The target is a transcription repressor from a monocot plant (Liliopsida), or possibly one domain of it. Its binding site is mostly helical, with hydrophobic side chains flanked by polar and charged ones.

Target sequence: MEEAKPETGIEESITMSISSEDPYQDFRASMEEMVVAHELREWHSLQELLHCYLRLNERKNHKVIMLAFVDLLMQLMEMEKEV

The starting binder, an antibody Fv: VH: QVQLVQSGAEVKKPGSSVKVSCKASGGLLSGARVGWVRQAPGQGLEWVGSVDPSNGKTNYARKFQGRVTITADKSSNIAYMELTSLRFEDTAVYYCARDLLFGDFGDGDHPSAVIVVWGQGTTVTVSS VL: QSALTQPPSASGSPGQSVTISCTGTYNDIGYDYYVSWYQQHAGKVPKLMIFEDDRRPSGVPDRFSGSKSGNTASLTVSGLQAEDEADYYCSSYDSSESILVFGGGTKLTVL

The predicted pose of the binder on its target:
């Protein structure tokens, strides 16, 4: 009998596995999923998302988290221009 | 598109004050900080200060403490910079800017700040 | 007066590469701080060219590149063109004062 709890899956989806071979892509994909799933479209919501990733991940990953977040933000800004 | 549109040029006497407005379009960046940068004739860029529209929190460069007030009206998407006790050296172009600040959560992370949108500039001339 | 030091001028001929430095005077520009670069043509509004040390926004030619080593950030313009003649400013965030800091600017001349 095996099960996965939906609520705990969120925190596990934003923390990086120690076996990751591409931390940037893992964080980038995870952040994109969170933006879609939670319909994040406002500055303060995106800042809260970033803060969750920084709080729940080791400091060694914070630089790559920042890089992934800023790239995602710039992509979202480009999509907004396309009306 | 995101744009910042500033009020028109001002000619002021020494000792008076000036209030420059900056209207921001809405969208994704509507909650981001509004910063102010000035540039005297033939000189470089100089940070004045900023306001966070969500809570009204301001930060001013030390040089302007006591003479500048920066505010934002969330309902109209207009920010203002007021500079008092004007001097001849305050003659400059004043730019408003959309200032994105990332990662300044107070836990030793690597904050990053970047100006992604600039207003067209407002020329303030202090002359007798 | 800036905490970020840039050379006042730089020059190169068309097709050459030019590098503009930006050096912090305190603790300042190491691994832990991000640098942005702005281009300003005479009489125009500044334009973001590089952010987060080496990232290029959409619409900026790939002949503009950024790097950082120790306390010094660098903007390199390769394949120099006449339109690159402008003033270039580095900038960093001072978290202790919660303000942006600009370098003094570098006037790039295309010979």
């Amino acid at each position: 009998m095996e099960e996965a709890k939906p609520e705990t899956g969120i925190e596990e989806s934003i923390t990086m596995s120690i076996s990751s071979e591409d931390p940037y892509q893992d964080f980038r994909a995870s952040m994109e999923e969170m933006v879609v799933a939670h319909e994040l479209r406002e500055w303060h919501s995106l800042q809260e998302l970033l803060h969750c990733y920084l709080r729940l991940n080791e400091r060694k990953n914070h630089k790559v988290i920042m890089l992934a977040f800023v790239d995602l933000l710039m992509q979202l800004m480009e999509m907004e221009k396309e009306v | 598109q995101v744009q910042l549109v500033q009020s028109g040029a001002e000619v002021k006497k020494p000792g008076s004050s000036v209030k420059v407005s900056c209207k921001a379009s809405g969208g994704l960046l509507s909650g981001a900080r509004v910063g102010w940068v000035r540039q005297a004739p033939g000189q470089g860029l100089e940070w004045v200060g900023s306001v966070d529209p969500s809570n009204g929190k301001t930060n001013y460069a030390r040089k302007f403490q006591g003479r500048v007030t920066i505010t934002a009206d969330k309902s109209s998407n207009i920010a203002y910079m007021e500079l008092t006790s004007l001097r001849f050296e305050d003659t400059a172009v004043y730019y408003c800017a959309r200032d994105l600040l990332f990662g300044d959560f107070g836990d030793g992370d690597h904050p990053s700040a970047v100006i992604v949108v600039w207003g067209q500039g407002t020329t303030v001339t202090v002359s007798s | 007066q800036s905490a970020l030091t840039q050379p006042p001028s730089a020059s190169g001929s068309p097709g050459q590469s030019v590098t503009i430095s930006c050096t912090g005077t305190y603790n300042d520009i190491g691994y832990d701080y991000y640098v942005s670069w702005y281009q300003q043509h005479a009489g125009k509004v500044p334009k973001l060219m590089i952010f987060e040390d080496d990232r290029r926004p959409s619409g900026v030619p790939d002949r503009f590149s950024g790097s950082k080593s120790g306390n010094t950030a660098s903007l390199t313009v390769s394949g120099l063109q006449a339109e690159d003649e402008a003033d270039y400013y580095c900038s960093s965030y001072d978290s202790s004062e919660s303000i942006l800091v600009f370098g003094g600017g570098t006037k790039l001349t295309v010979l």

All structures and binding changes here are computed predictions, not experimental observations. Numbering runs sequentially along each chain, not by an antibody scheme. Binder residues are marked heavy or light, and unmarked residues are the target's. Each mutant is built on and compared with the reference, the best design so far.

## Mutant 1

Light R55L, in CDR-L2, replaces an arginine that lies against Leu67 and forms a salt bridge with Asp71. With this swap, predicted binding comes out much stronger than for the starting design. The leucine contacts Lys63 and Leu67, while heavy Asp107 gains a salt bridge with Arg59. A nonpolar group probably suits Leu67 better and avoids placing positive charge near Lys63. This becomes the reference.

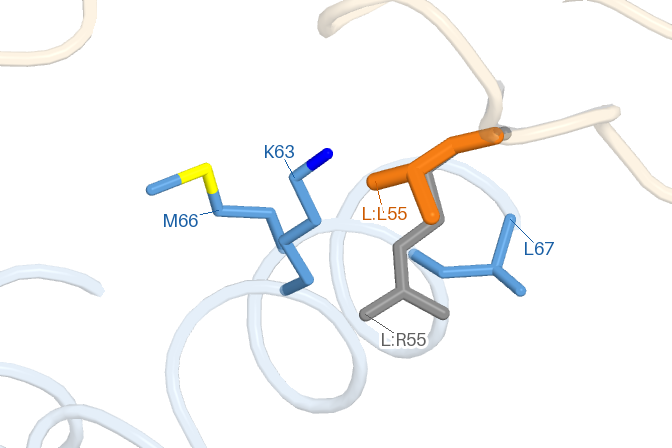
Light R55L near Lys63, Met66 and Leu67, with the old binder overlaid on the new pose (old side chain gray, new orange, target residues blue). Each close-up shows one of several predicted models, with close polar atoms joined by dashes; a bond that most other predictions lack is treated as absent in the text.

## Mutant 2

Heavy L29F changes a CDR-H1 contact with Trp43 and Met77, and light F51W a framework contact with Met66, Leu67 and Val70. In the model, the binder appears to bind far less tightly. Heavy Phe29 adds Leu73, but light Trp51 loses Leu67. Either larger ring may fit poorly.

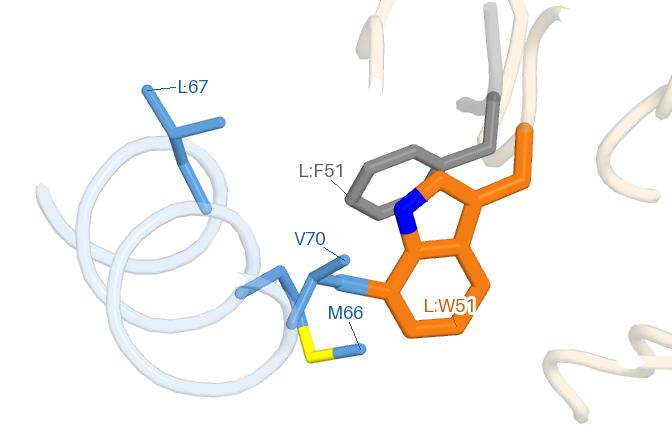
Light F51W beside Met66, Leu67 and Val70.

## Mutant 3

Heavy L100G removes a CDR-H3 side chain resting on Trp43 and Phe69. Heavy G106D alters a residue without steady contact, and light S58Y one that touches Asp71 and shares a backbone hydrogen bond with it. Once these swaps are made, the binder is predicted to grip much more loosely. Heavy Gly100 only grazes Trp43, heavy Asp106 brushes Leu54 and Arg55, and light Tyr58 keeps just the hydrogen bond. Lost hydrophobic packing is a plausible cause.

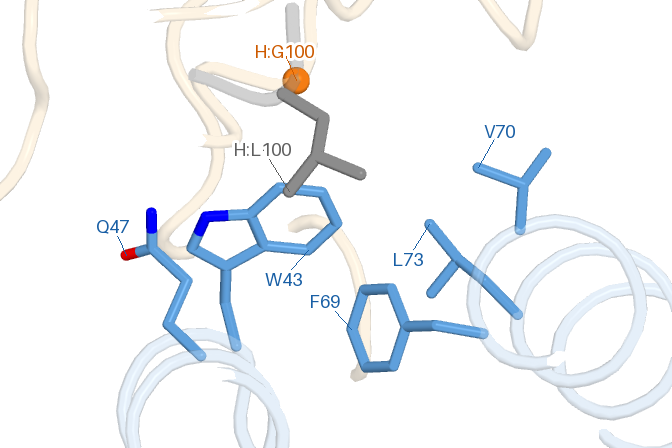
Heavy L100G with Trp43, Phe69 and Leu73.

## Mutant 4

Heavy D107Q removes the salt bridge partner of Arg59. It comes with heavy G31V, at a glycine grazing Trp43, and light P57D, at a proline brushing Leu67, Asp71 and Met74. The swaps appear to impair predicted binding severely. The model cannot place this mutant reliably, so contacts offer no explanation.

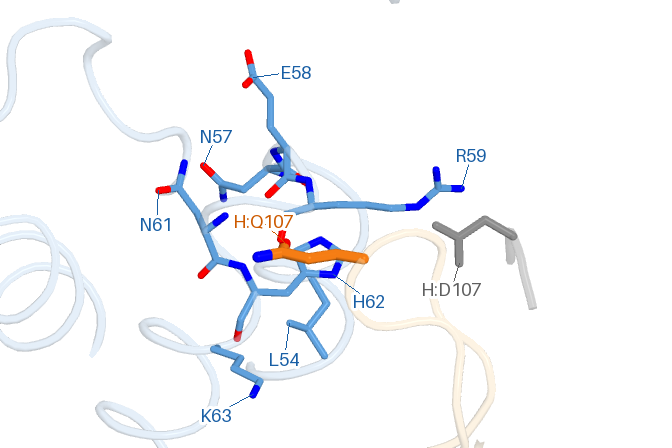
Heavy D107Q near Arg59 and His62, with the mutant overlaid on the earlier pose.

## Mutant 5

Light Y33N changes a CDR-L1 residue with no stable target contact. Computed binding comes out about equal to the reference. The asparagine also stays clear of the target. Elsewhere, heavy Asp107 loses its salt bridge while hydrophobic contacts form with Phe69 and Met77, perhaps an even trade. The swap is not kept.

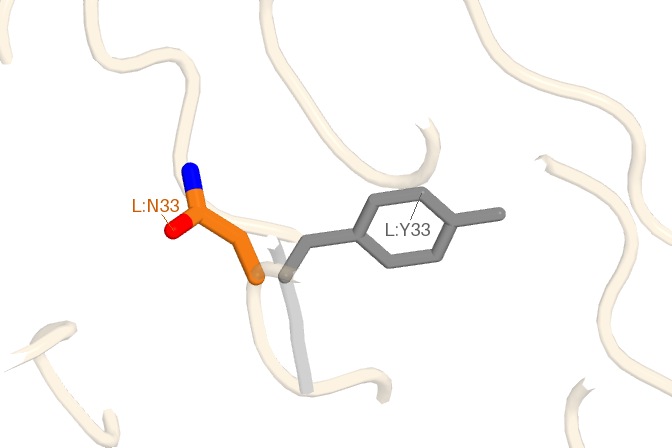
Light Y33N, with no target residue close enough to draw.

## Mutant 6

Heavy L28I alters a CDR-H1 residue nestled among Leu46, Leu73, Leu76, Met77 and Glu80, with backbone hydrogen bonds to Trp43 and Glu80. Heavy F105Y alters a ring lying on Leu54. The modelled binder appears to bind more tightly. Heavy Ile28 keeps every contact, heavy Tyr105 adds His51, heavy Ser30 gains a backbone bond with Trp43, and heavy Phe102 reaches Phe69 and Val70. These conservative swaps may seat both loops better, though their effects cannot be separated. Both enter the reference.

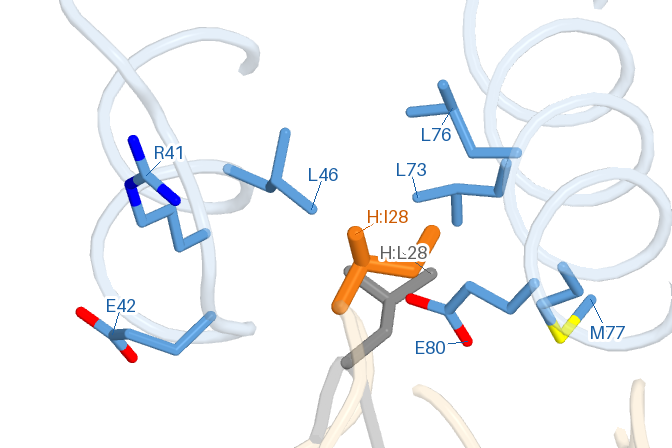
Heavy L28I among Leu46, Leu73, Leu76, Met77 and Glu80.

## Mutant 7

Heavy G103A and light L100F change residues in the two CDR3 loops, neither in steady contact with the target. The binder is expected to grip about as tightly as the reference does. Neither new side chain engages the target, which likely explains the tie. The reference stands.

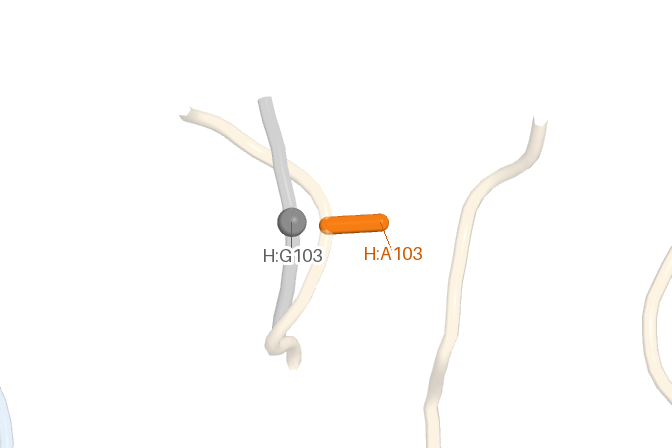
Heavy G103A, with no target residue in drawing range.

## Mutant 8

Heavy S30D and heavy D107M change residues that hydrogen-bond through the backbone, with Trp43 and Arg59 respectively. The pair appears to have no effect on predicted binding. Both bonds survive, and heavy Met107 adds a contact with His62. Backbone bonds can often outlast a change of side chain. Neither swap is kept.

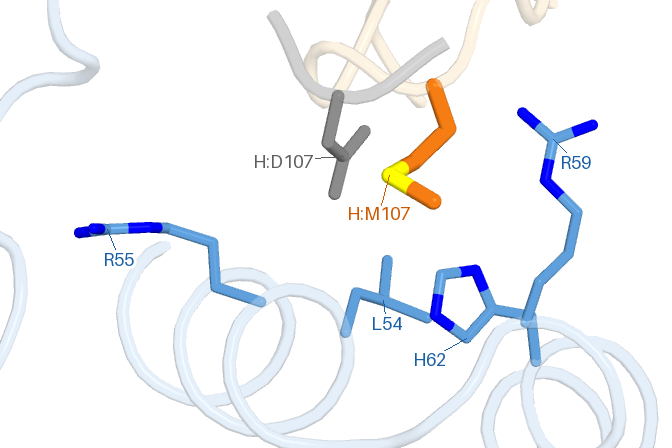
Heavy D107M near Arg59 and His62.

## Mutant 9

Light P57A replaces the CDR-L2 proline at the fringe of Leu67, Asp71 and Met74. Predicted binding comes out weaker. The alanine settles against Met74, so contacts do not explain the loss. Proline restricts the backbone and may hold this loop in a useful shape.

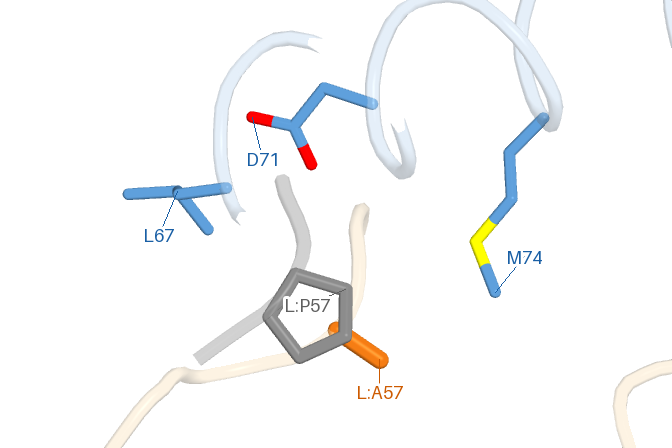
Light P57A near Leu67, Asp71 and Met74.

## Mutant 10

Three swaps fall in CDR-H3. Heavy F102L changes a ring touching Leu50, Met66, Phe69 and Val70, heavy D107S a residue backbone-bonded to Arg59, and heavy V116L a contact with Met74 and Met77. In the prediction, the binder appears to bind more tightly.

Heavy Leu102 keeps those partners and adds a backbone hydrogen bond with His51. Heavy Ser107 takes over His51 and Leu54 from heavy Tyr105, and heavy Leu116 covers Val70, Leu73 and Met77. Heavy Leu101 also gains a backbone bond with Gln47, and heavy Asp109 reaches His62. The loop seems to settle into a better fit, though no single swap can be credited. All three join the reference.

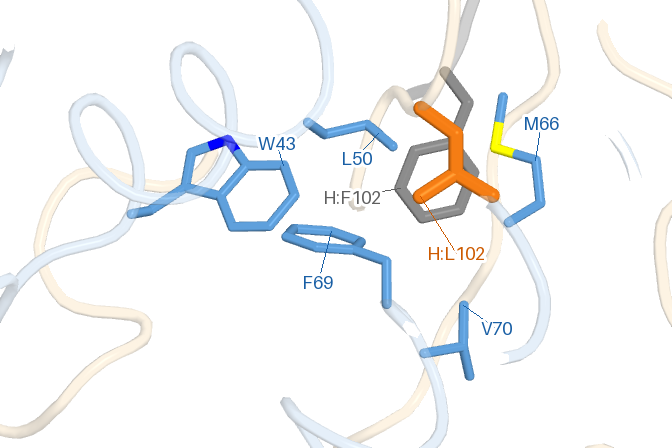
Heavy F102L against Leu50, Met66, Phe69 and Val70.

## Mutant 11

Heavy G27Y replaces a glycine skirting Arg41, Glu42 and Glu80, heavy L100Y a contact with Trp43, and light D53T a residue grazing Lys63. The binder is predicted to grip more loosely. Heavy Tyr27 gains a backbone bond with Glu80, heavy Tyr100 stays on Trp43, and light Thr53 loses touch. Heavy Ile28 loses its Trp43 bond, and heavy Leu102 lets go of Leu50 and His51, suggesting that added bulk displaces the loops.

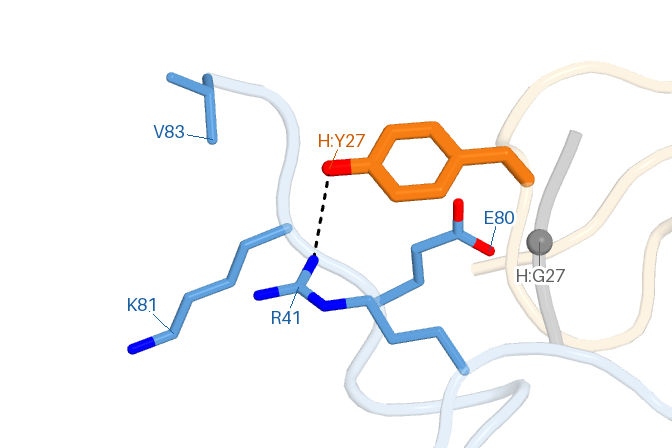
Heavy G27Y near Arg41, Glu80 and Lys81.

## Mutant 12

Heavy L29N changes a contact with Met77, heavy L101W a residue backbone-bonded to Gln47, and heavy S107Y a contact with His51 and Leu54. Together they appear to impair computed binding. Heavy Trp101 keeps its bond, but heavy Asn29 only brushes Trp43 and Met77, and heavy Tyr107 merely grazes Arg59. Heavy Leu102 again loses Leu50 and His51. These losses probably outweigh new packing elsewhere.

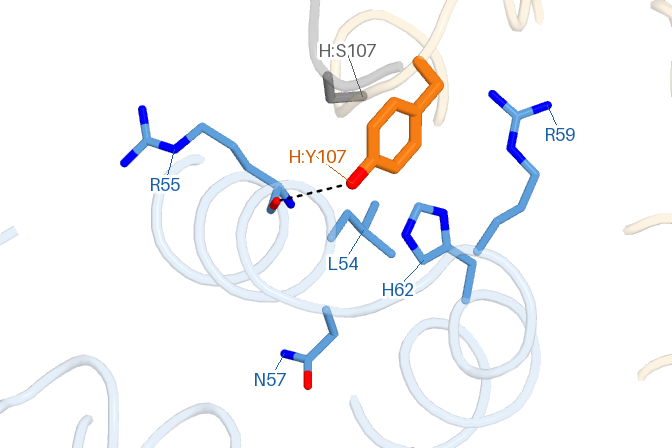
Heavy S107Y near Leu54 and Arg59, with the old binder overlaid on the new pose.

## Mutant 13

Heavy G27D alters the glycine near Glu80, light F51N the ring on Met66, Leu67 and Val70, and light P57K the proline, now resting on Met74. Predicted binding comes out far weaker. Heavy Asp27 stays peripheral and light Lys57 adds Val70, but light Asn51 barely reaches Val70. A small polar group likely leaves this hydrophobic patch poorly covered, although the other swaps may contribute.

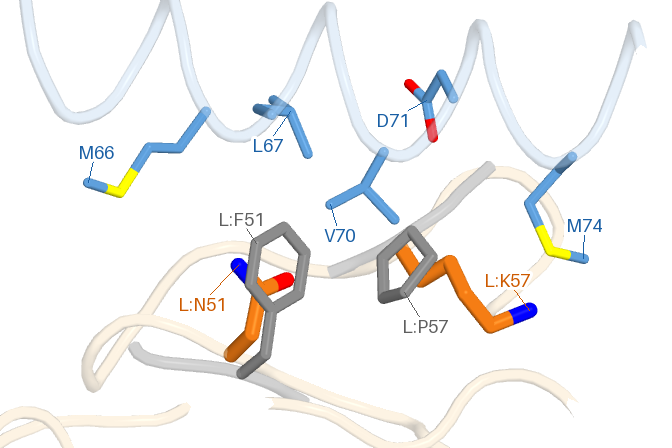
Light P57K and F51N facing Met66, Leu67, Val70 and Met74.

## Mutant 14

Heavy S107P changes the contact with His51 and Leu54, heavy L116N the leucine on Val70, Leu73 and Met77, and light D54T the salt bridge partner of Lys63. The modelled binder appears to bind much less tightly. Heavy Pro107 shifts to a backbone bond with Arg59, heavy Asn116 only skims Met74 and Met77, and light Thr54 hydrogen-bonds to Lys63. Losing both nonpolar packing and a charge pair may explain the drop.

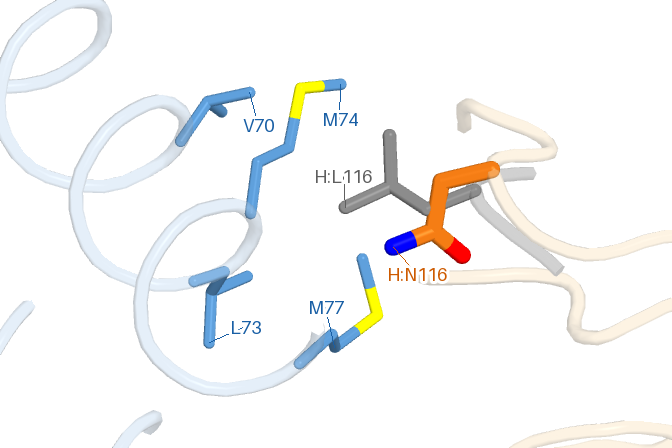
Heavy L116N opposite Val70, Leu73, Met74 and Met77.

## Mutant 15

Heavy S30R changes a residue backbone-bonded to Trp43. Heavy G103A and G106E replace glycines, the first brushing His51, Leu54 and Met66, the second Arg55. The binder is expected to grip about as tightly as before. Heavy Arg30 keeps the bond, heavy Ala103 stays marginal, and heavy Glu106 finds no steady partner. These side chains seem to contribute little, and none is kept.

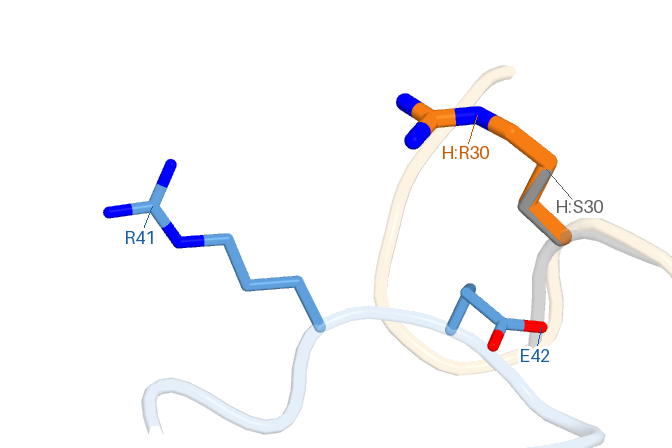
Heavy S30R near Arg41 and Glu42.

## Mutant 16

Heavy S107V alters the contact with His51 and Leu54, light F51W the ring on Met66, Leu67 and Val70, and light R56M a residue grazing Leu67. The swaps appear to impair predicted binding greatly. Both light positions keep their contacts, but heavy Val107 disengages, and backbone bonds with Trp43, Gln47 and His51 disappear. Light Trp51 has now featured in two large losses, so it may be oversized, though it is never tested alone.

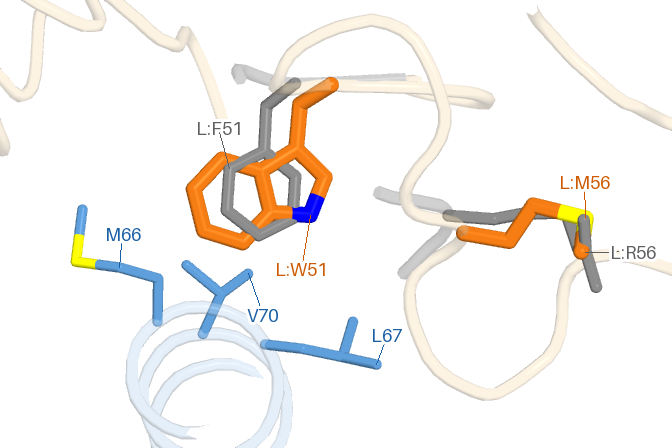
Light F51W and R56M near Met66, Leu67 and Val70.

## Mutant 17

Heavy G31L replaces a glycine backbone-bonded to His44, and light L55R restores arginine in place of the leucine on Lys63 and Leu67. Computed binding comes out much weaker, and the pose is too uncertain to read contacts from. Undoing the first mutant's swap probably hurts. Both mutants that enlarge heavy Gly31 lack a reliable pose, hinting at little room there.

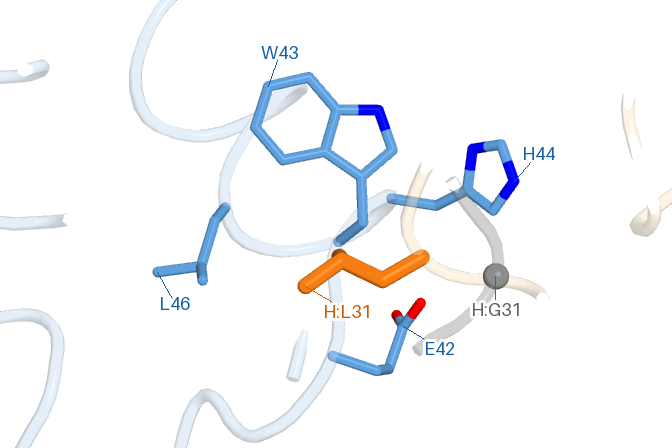
Heavy G31L near Trp43 and His44, with the mutant overlaid on the earlier pose.

## Mutant 18

Heavy G27D again changes the glycine near Glu80, and light P57Y the proline on Met74. In the model, the binder appears to bind less tightly. Heavy Asp27 gains a backbone bond with Glu80 but brings two negative charges close together. Light Tyr57 adds Val70, while heavy Leu102 loses Leu50, His51 and Val70. Repulsion or a shifted loop could be responsible.

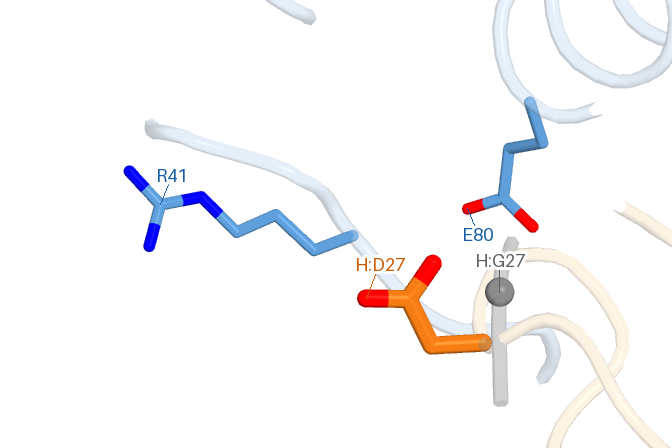
Heavy G27D beside Arg41 and Glu80.

## What the predictions favor

The best design is mutant 10, carrying light R55L and heavy L28I, F102L, F105Y, D107S and V116L. Its interface is modelled with confidence, and its predicted binding is much stronger than the starting design's.

Final sequence: VH: QVQLVQSGAEVKKPGSSVKVSCKASGGILSGARVGWVRQAPGQGLEWVGSVDPSNGKTNYARKFQGRVTITADKSSNIAYMELTSLRFEDTAVYYCARDLLLGDYGSGDHPSAVILVWGQGTTVTVSS VL: QSALTQPPSASGSPGQSVTISCTGTYNDIGYDYYVSWYQQHAGKVPKLMIFEDDLRPSGVPDRFSGSKSGNTASLTVSGLQAEDEADYYCSSYDSSESILVFGGGTKLTVL

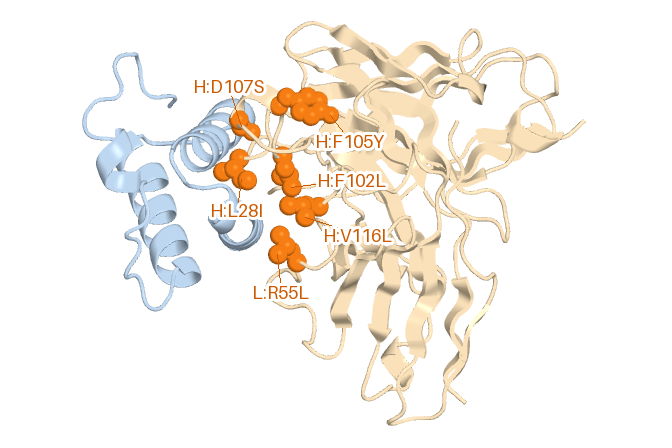
The final complex, with the target pale blue, the binder pale orange and side chains that differ from the start as orange spheres.

The predictions favor medium-sized hydrophobic side chains along the target's helices. Heavy Ile28, Leu29 and Leu116 gather around Met77, heavy Leu100 rests on Trp43, and heavy Leu102 spans Leu50, Met66, Phe69 and Val70. Light Phe51 and Leu55 cover the patch around Leu67, and leucine over arginine at light 55 is the one gain traced to a single swap.

Polar support comes from backbone bonds with Trp43, His44, Gln47, His51, Arg59 and Glu80, and from light Asp54 pairing with Lys63. The models favor keeping light Pro57 and small residues at heavy 27, 31 and 107, while heavy 30 and 103 look tolerant. They disfavor asparagine or glycine at hydrophobic contacts, tryptophan at light 51, and negative charge beside Glu80, though these cautions rest on combined swaps.